User: The target is thioredoxin from an unclassified Bacteroidota bacterium.

Target sequence: MEVISLTESTFDDNIKSGIVLVDFWAKWCMPCRIQSPIIEKVSTEMVGKASVFKLDIDKNPSIADRFNIQSIPTIIIFKDGKPIGQFVGITEKADIVSAIEKLSSNKLL

Starting binder: EPESEEEEEEYERMLEMLERMGDSDEEIEEIMEEQMENMEEYRRRKSKNPRRRRIFRREMRRFMMFMQVFRRRRRRR

Folding the sequences together gives this model.
């Protein structure tokens, strides 16, 4: 499933509810080329459990600054608009899926 | 050259992941050429954003190190 790119104008509305994963990347980032197909698989597998997006830090610097992105790729997981988890560097699908499933099952917390 | 064993392991992991995705040595070379052009394009824009410039310099260094790891691995084959 193709992962939707967020922009400065669409970011807040798309992260404000539920579990949302955002992959911060840039086209000049070699490790991001490896991460991208992994994120696509996560998006497909997590339908109904989490929304998955990407954010180009080159095109949307104000968003990258807001979250103090210092390295890419970086994945931030949000719950109801609040960042609750982060992965820096290439991250395997299993680790990402496990984190989302734990967050989905702990909705009382 | 990589600054640590952990850094070198990261670059070797990247190569393994590309190979698992089906990329041949020739396809990896094409990917590296595309990355060089993407980096050159960014540099020609002369971005004034300090955070992006810092991240870009780090990615340039990582890319150069990745190329060294790839060339060493290819020679061993």
């Amino acid at each position: 499933m193709e992962v939707i790119s967020l922009t400065e104008s669409t970011f807040d509305d798309n992260i404000k509810s539920g579990i949302v994963l955002v992959d911060f990347w840039a086209k000049w980032c070699m490790p991001c080329r490896i991460q991208s197909p992994i994120i696509e698989k996560v998006s497909t597998e997590m339908v109904g459990k989490a929304s998955v997006f990407k954010l180009d830090i080159d095109k949307n610097p104000s968003i990258a600054d807001r979250f103090n992105i210092q390295s890419i790729p970086t994945i931030i997981i949000f719950k109801d608009g609040k960042p609750i988890g982060q992965f820096v560097g290439i991250t395997e699908k299993a680790d990402i899926v496990s984190a989302i499933e734990k967050l989905s099952s702990n909705k009382l917390l | 050259e990589p600054e640590s064993e952990e850094e070198e392991e990261e670059y070797e992991r990247m190569l393994e992941m590309l190979e698992r995705m089906g990329d041949s040595d020739e396809e990896i070379e094409e990917i590296m050429e595309e990355q060089m052009e993407n980096m050159e394009e960014y540099r020609r824009r002369k971005s004034k954003n300090p955070r992006r410039r810092r991240i870009f310099r780090r990615e340039m260094r990582r890319f150069m190190m990745f190329m060294q790891v790839f060339r060493r691995r290819r020679r061993r084959r």

Model: All structures and changes in binding discussed here are computed predictions, not measurements.

User: What does the binder mutation Tyr42Phe do in the first round?

Model: It is predicted to be neutral, so the starting design remains the incumbent. Both rings rest against the target's Trp28 and Asp58 from helix 2, which suggests that the tyrosine hydroxyl adds little.

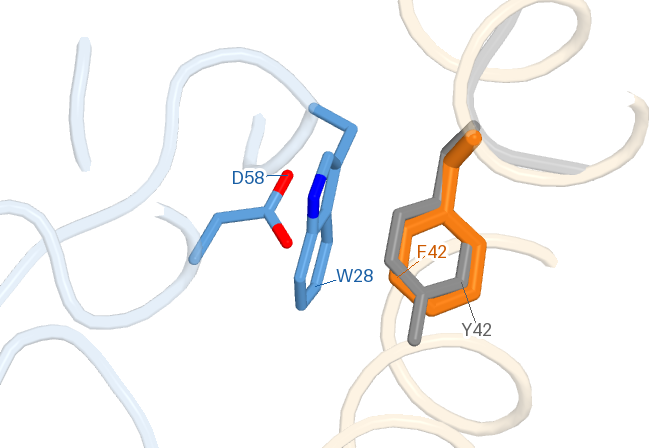
Tyr42Phe beside Trp28 and Asp58, with the old side chain in gray, the new one in orange and target residues in blue. These views use one predicted model apiece and draw its polar contacts as dashes; some don't hold up in repeat predictions, and the text doesn't count them.

User: What about Arg51Asp, in helix 3?

Model: It scores level with the incumbent and is not kept. Arg51 forms a salt bridge with the target's Asp65, hydrogen-bonds to Asn68 and touches Ile69. Aspartate loses these contacts and puts a like charge near Asp65. However, the binder's Arg52 switches its salt bridge from Asp58 to Asp65, which may compensate.

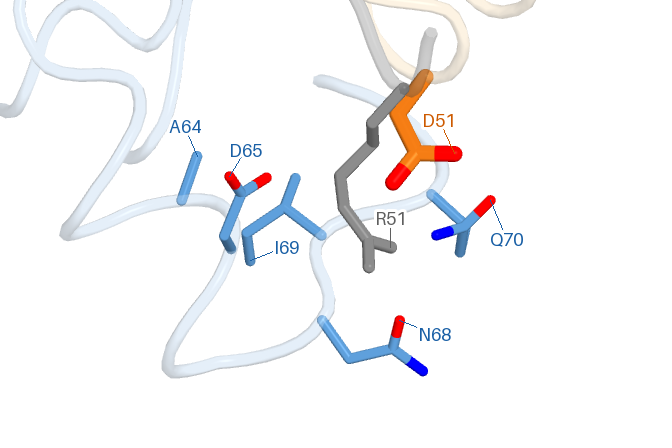
Arg51Asp with target residues Asp65, Asn68 and Ile69.

User: And Phe63Asp, further along that helix?

Model: This is expected to reduce affinity sharply. Phe63 lies against the target's Met30, whereas the aspartate variant cannot be placed reliably on the target. A small, charged group is probably a poor substitute for a ring covering a hydrophobic side chain.

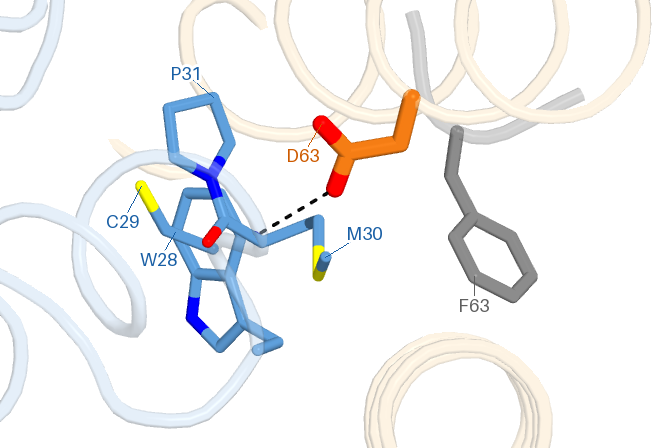
Phe63Asp near target residues Met30 and Pro31.

User: How does Arg45Ala fare?

Model: No real change in binding is predicted, and the incumbent stays. Arg45, in helix 2, pairs with the target's Asp58, while alanine makes no lasting contact. That salt bridge seems dispensable here, perhaps because the binder's Arg52 also reaches Asp58.

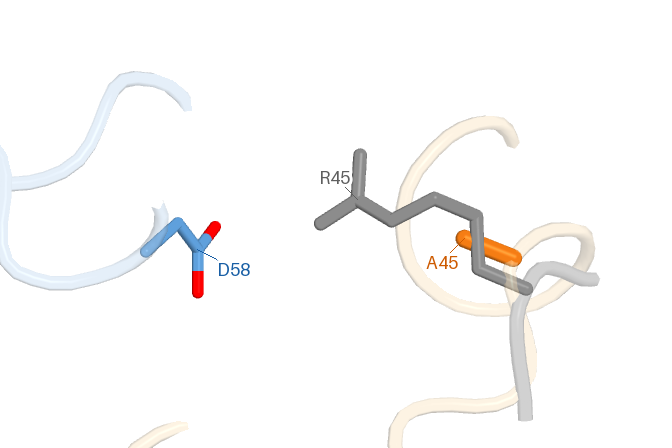
Arg45Ala beside the target's Asp58.

User: What happens with Glu59Asp?

Model: It underperforms badly in silico. From helix 3, Glu59 touches the target's Trp28 and Cys29, part of thioredoxin's active-site motif. Aspartate reaches only Trp28, and the salt bridge from the binder's Glu41 to the target's Lys27 also disappears. Since the charge is unchanged, side-chain length may matter.

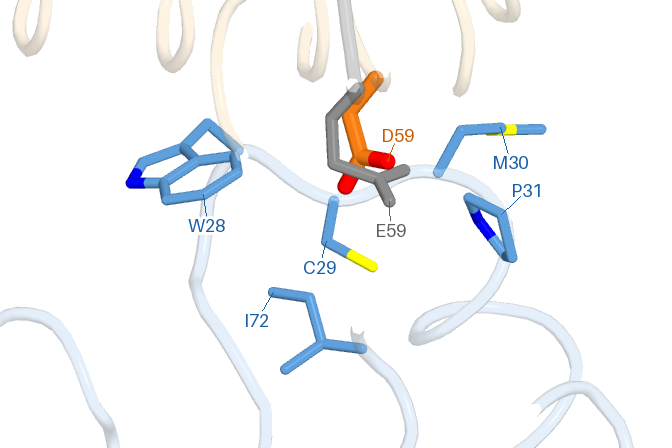
Glu59Asp with target residues Trp28 and Cys29.

User: What does Met17Phe do in helix 1?

Model: Its predicted effect is neutral, so it is not adopted. Met17 meets the target's Ile34 and Ile90, and phenylalanine extends to Met30 and Pro31 as well. Meanwhile, the binder's Met14 loses Pro31 and Ile34, and Leu18 loses Ile34. The ring appears to redistribute hydrophobic contact without a net benefit.

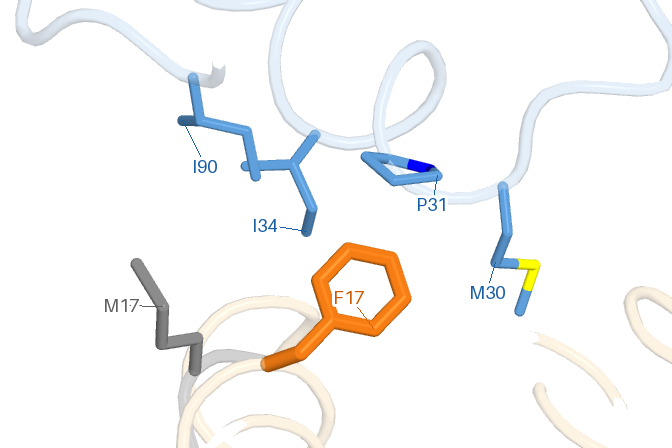
Met17Phe with target residues Met30, Pro31, Ile34 and Ile90, with the old binder overlaid on the new pose.

User: And Leu18Tyr, next door?

Model: It scores about the same as the incumbent, which stays. Leu18 touches the target's Ile34, but tyrosine finds no stable partner, and the binder's Met21 leaves the target's Pro37. These contacts seem to contribute little.

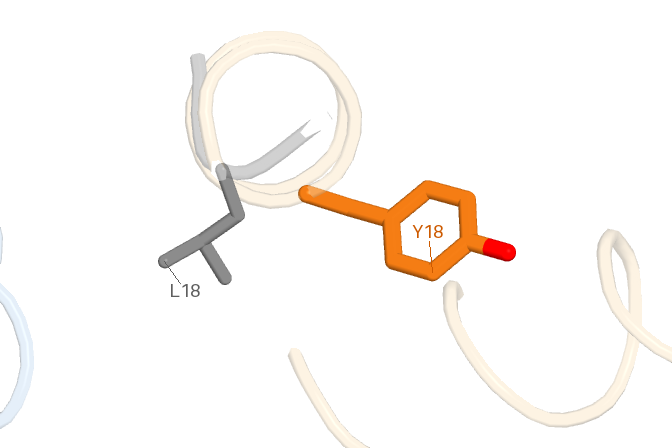
Leu18Tyr, with the old binder overlaid on the new pose and no target residue near enough to draw.

User: How about Met39Phe, in helix 2?

Model: That is predicted to diminish binding. Both residues contact the target's Trp28, while the binder's Gln35 shifts from Arg33 toward that tryptophan. The contacts offer no clear explanation, though flexible methionine may fit against the indole better than a rigid ring does.

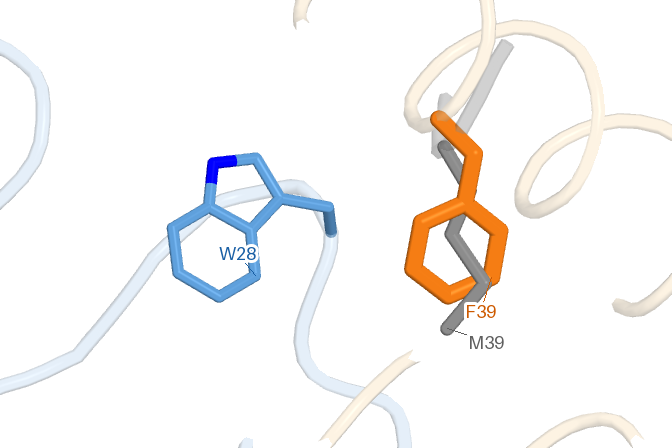
Met39Phe beside the target's Trp28.

User: What is the result of Phe56Val?

Model: The variant scores far below the incumbent. Phe56, in helix 3, sits against the target's Trp28, and with valine no dependable binding arrangement emerges. Valine is hydrophobic too, so the loss probably reflects the ring's size and shape, or valine's weaker preference for helices.

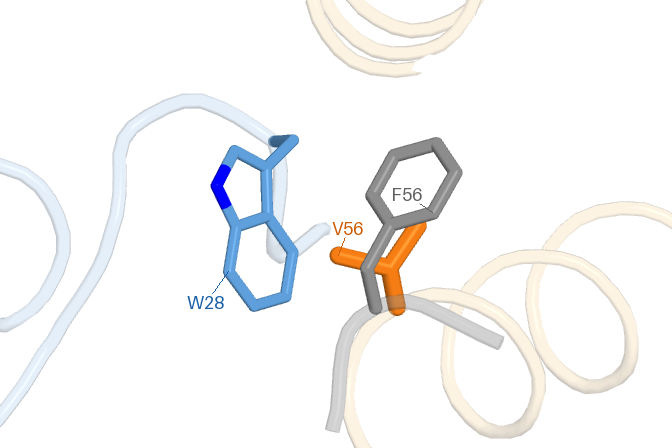
Phe56Val beside the target's Trp28.

User: What about Arg52Leu, a turn earlier?

Model: It is expected to enhance affinity, and the variant becomes the incumbent. Arg52 touches the target's Pro61 and engages Asp58 through a salt bridge and a backbone hydrogen bond. Leucine instead nestles against Ile57 and Asp58. Nearby, the binder's Arg51 gains contact with Ala64 and Asn68, and Ile55 with Ile69. A snug nonpolar fit may be worth more here than polar bonds that compete with water.

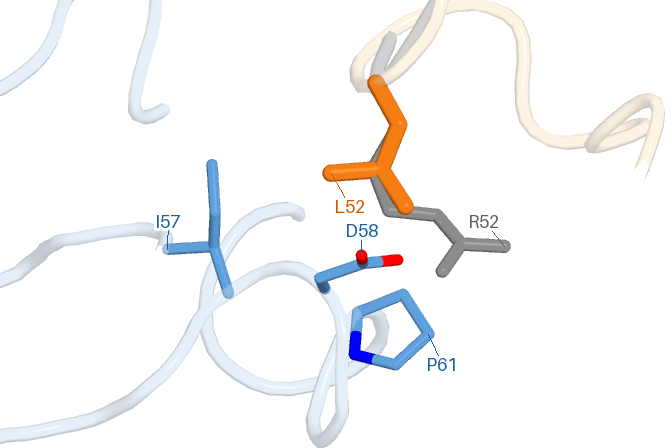
Arg52Leu with target residues Ile57, Asp58 and Pro61.

User: With Leu52 in place, what does Gln35Val do?

Model: It outperforms the incumbent in silico and is carried forward. In the incumbent, Gln35 of helix 2 hydrogen-bonds to the backbone of the target's Lys27 and touches Met30 and Arg33. Valine contacts Trp28 and Met30, and the binder's Met32 now reaches Met30 too. Covering these hydrophobic residues apparently outweighs losing both the hydrogen bond and the bridge from the binder's Glu41 to Lys27.

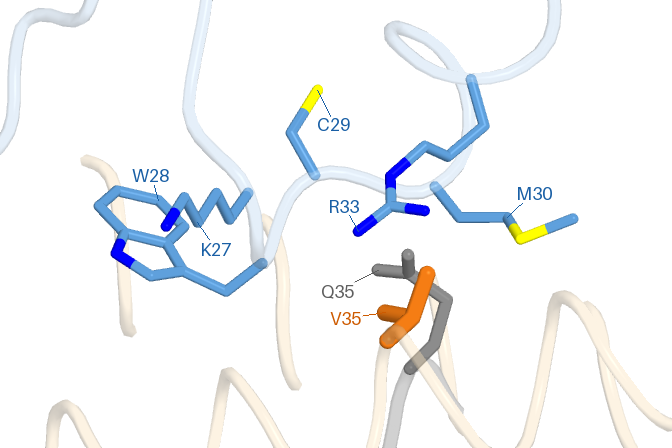
Gln35Val with target residues Lys27, Trp28, Met30 and Arg33.

User: And Glu59Val on this background?

Model: It is predicted to be deleterious. Glu59 now contacts only the target's Trp28, and valine adds Cys29, so lost contact is not the explanation. Like aspartate, valine is shorter than glutamate, and it also lacks the charge.

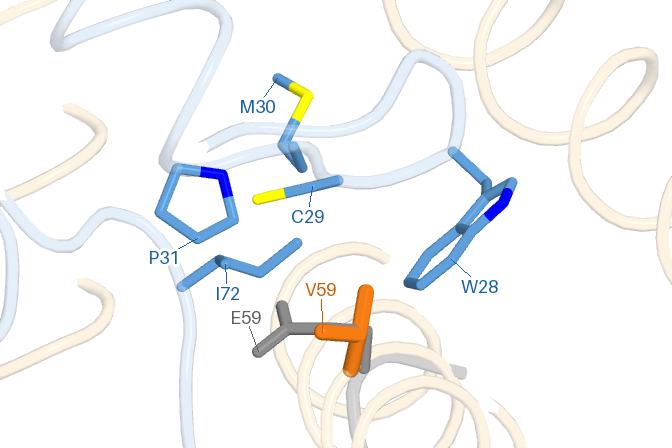
Glu59Val with target residues Trp28 and Cys29.

User: How does Glu9Arg do?

Model: Predicted affinity is essentially unchanged, and the mutation is not kept. Neither residue makes sustained contact with the target from this spot on helix 1, which probably explains why reversing the charge matters so little.

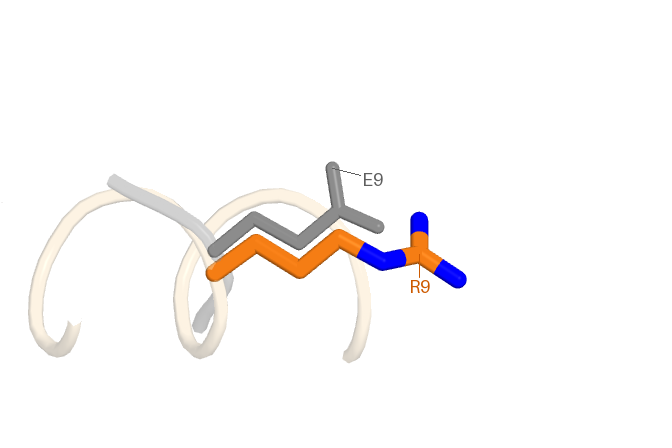
Glu9Arg, with no target residue near enough to draw.

User: What about Met14Phe, in the same helix?

Model: It scores below the incumbent. Met14 spans the target's Met30, Pro31, Ile34 and Ile90, but phenylalanine keeps only the isoleucines. The binder's Met17 also loses those isoleucines, and Arg20 loses its salt bridge to the target's Glu92. The stiff ring seems to disturb how helix 1 sits.

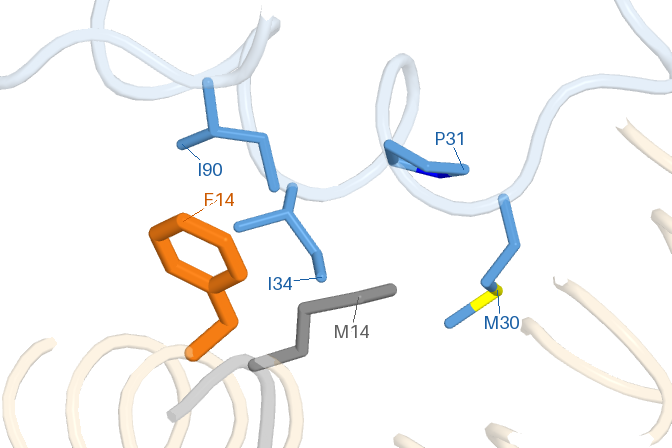
Met14Phe with target residues Met30, Pro31, Ile34 and Ile90.

User: What does Glu59Ile do?

Model: It is expected to reduce affinity. Isoleucine keeps glutamate's contact with the target's Trp28 and adds Cys29, Pro31 and Ile72, so a broader footprint is not necessarily better. The contacts leave the result unexplained, but branching near the backbone, shared with valine, may suit this helical position poorly.

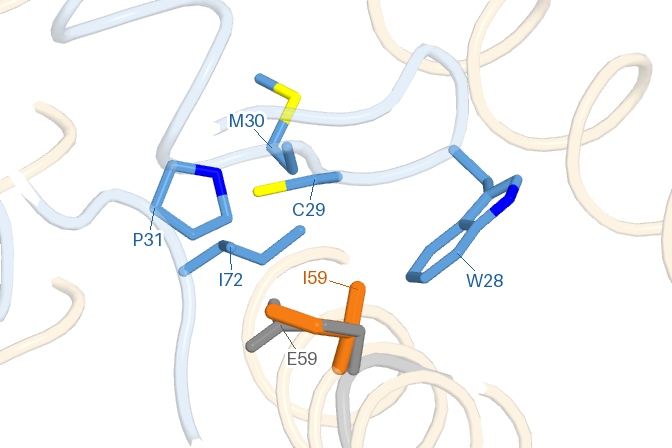
Glu59Ile with target residues Trp28, Cys29, Pro31 and Ile72.

User: And Met17Thr?

Model: This variant underperforms in silico. Threonine retains methionine's contact with the target's Ile34 but loses Ile90, and a new hydrogen bond from the binder's Arg58 to the target's Ser71 does not compensate. Given that phenylalanine is tolerated, the position seems to need a large hydrophobic side chain.

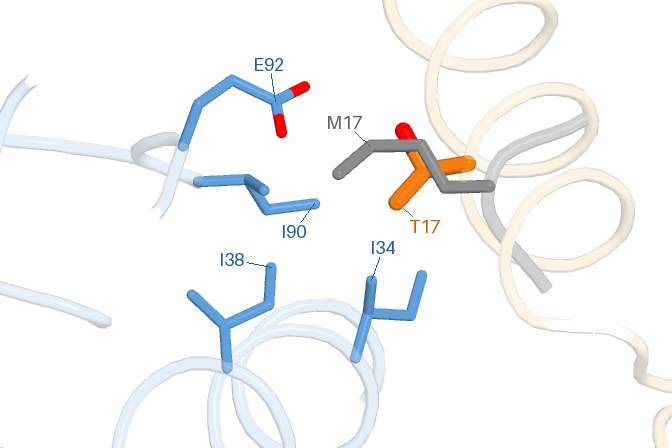
Met17Thr with target residues Ile34 and Ile90.

User: How does Val35Glu fare?

Model: It is predicted to diminish binding greatly. Glutamate keeps valine's contacts with the target's Trp28 and Met30, adding a salt bridge to Arg33 and a hydrogen bond to the Cys29 backbone, while the binder's Met32 leaves Met30. Stripping water from a charge in this hydrophobic spot may cost more than the new bonds return. That would fit the order of valine, then glutamine, then glutamate.

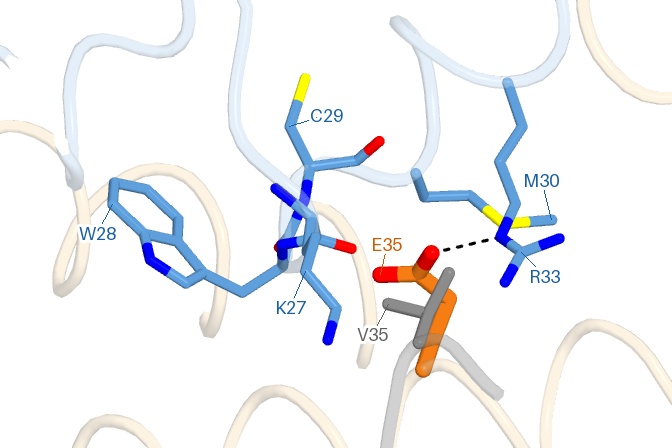
Val35Glu with target residues Trp28, Cys29, Met30 and Arg33.

User: What does Glu59Asp do now that Leu52 and Val35 are present?

Model: It again scores below the incumbent, though less severely than before. Both side chains touch only the target's Trp28, so the contacts do not reveal why. Across this position's variants, glutamate's longer, unbranched chain is a plausible advantage.

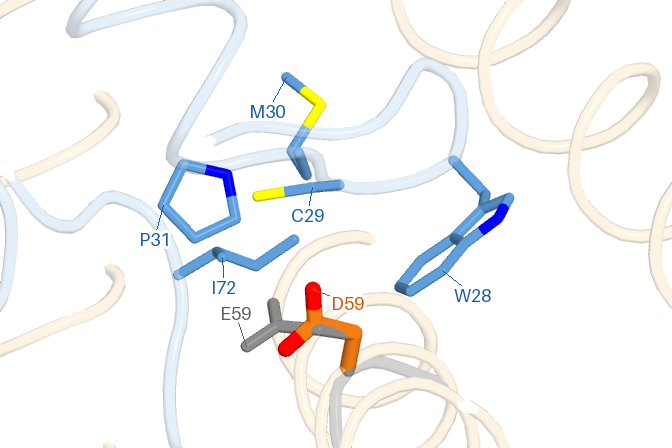
Glu59Asp in the Leu52 and Val35 background, with target residues Trp28 and Cys29.

User: Which design is best overall, and what does this target want from a binder?

Model: The best carries Arg52Leu and Gln35Val, and it scores far above the starting design, with a confidently predicted interface.

Final binder: EPESEEEEEEYERMLEMLERMGDSDEEIEEIMEEVMENMEEYRRRKSKNPRLRRIFRREMRRFMMFMQVFRRRRRRR

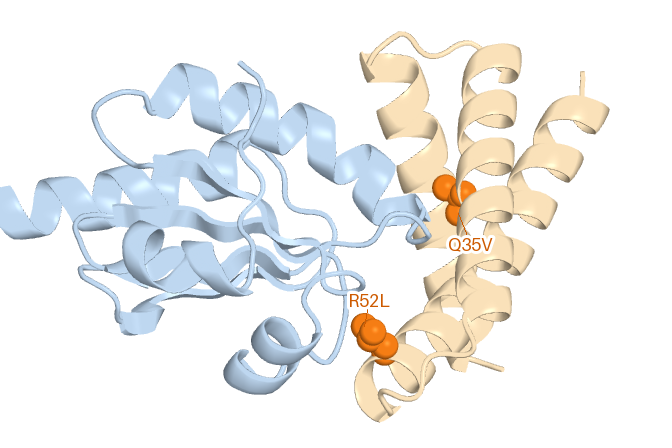
The final complex, with the target in pale blue, the binder in pale orange and the side chains changed from the start as orange spheres.

The predictions favor hydrophobic cover for the target's Trp28 and Met30. On the binder, that means a compact nonpolar residue such as valine at 35, methionine over phenylalanine at 39, and phenylalanine at 56 and 63, although each of those two is compared with only one substitute. Leucine is preferred to arginine at 52, beside the target's Ile57, Asp58 and Pro61. Over the target's Ile34 and Ile90, helix 1 does best with flexible methionine at 14 and a large hydrophobic residue at 17. Position 59 favors glutamate over aspartate, valine and isoleucine.

Binder positions 9, 18, 42, 45 and 51 tolerate the substitutions tried, and the salt bridges from 45 and 51 appear individually expendable. The predictions argue against acidic residues at 35 or 63, smaller side chains at 17, 56 or 59, and rigid rings at 14 or 39, and extra contacts alone do not signal better predicted binding.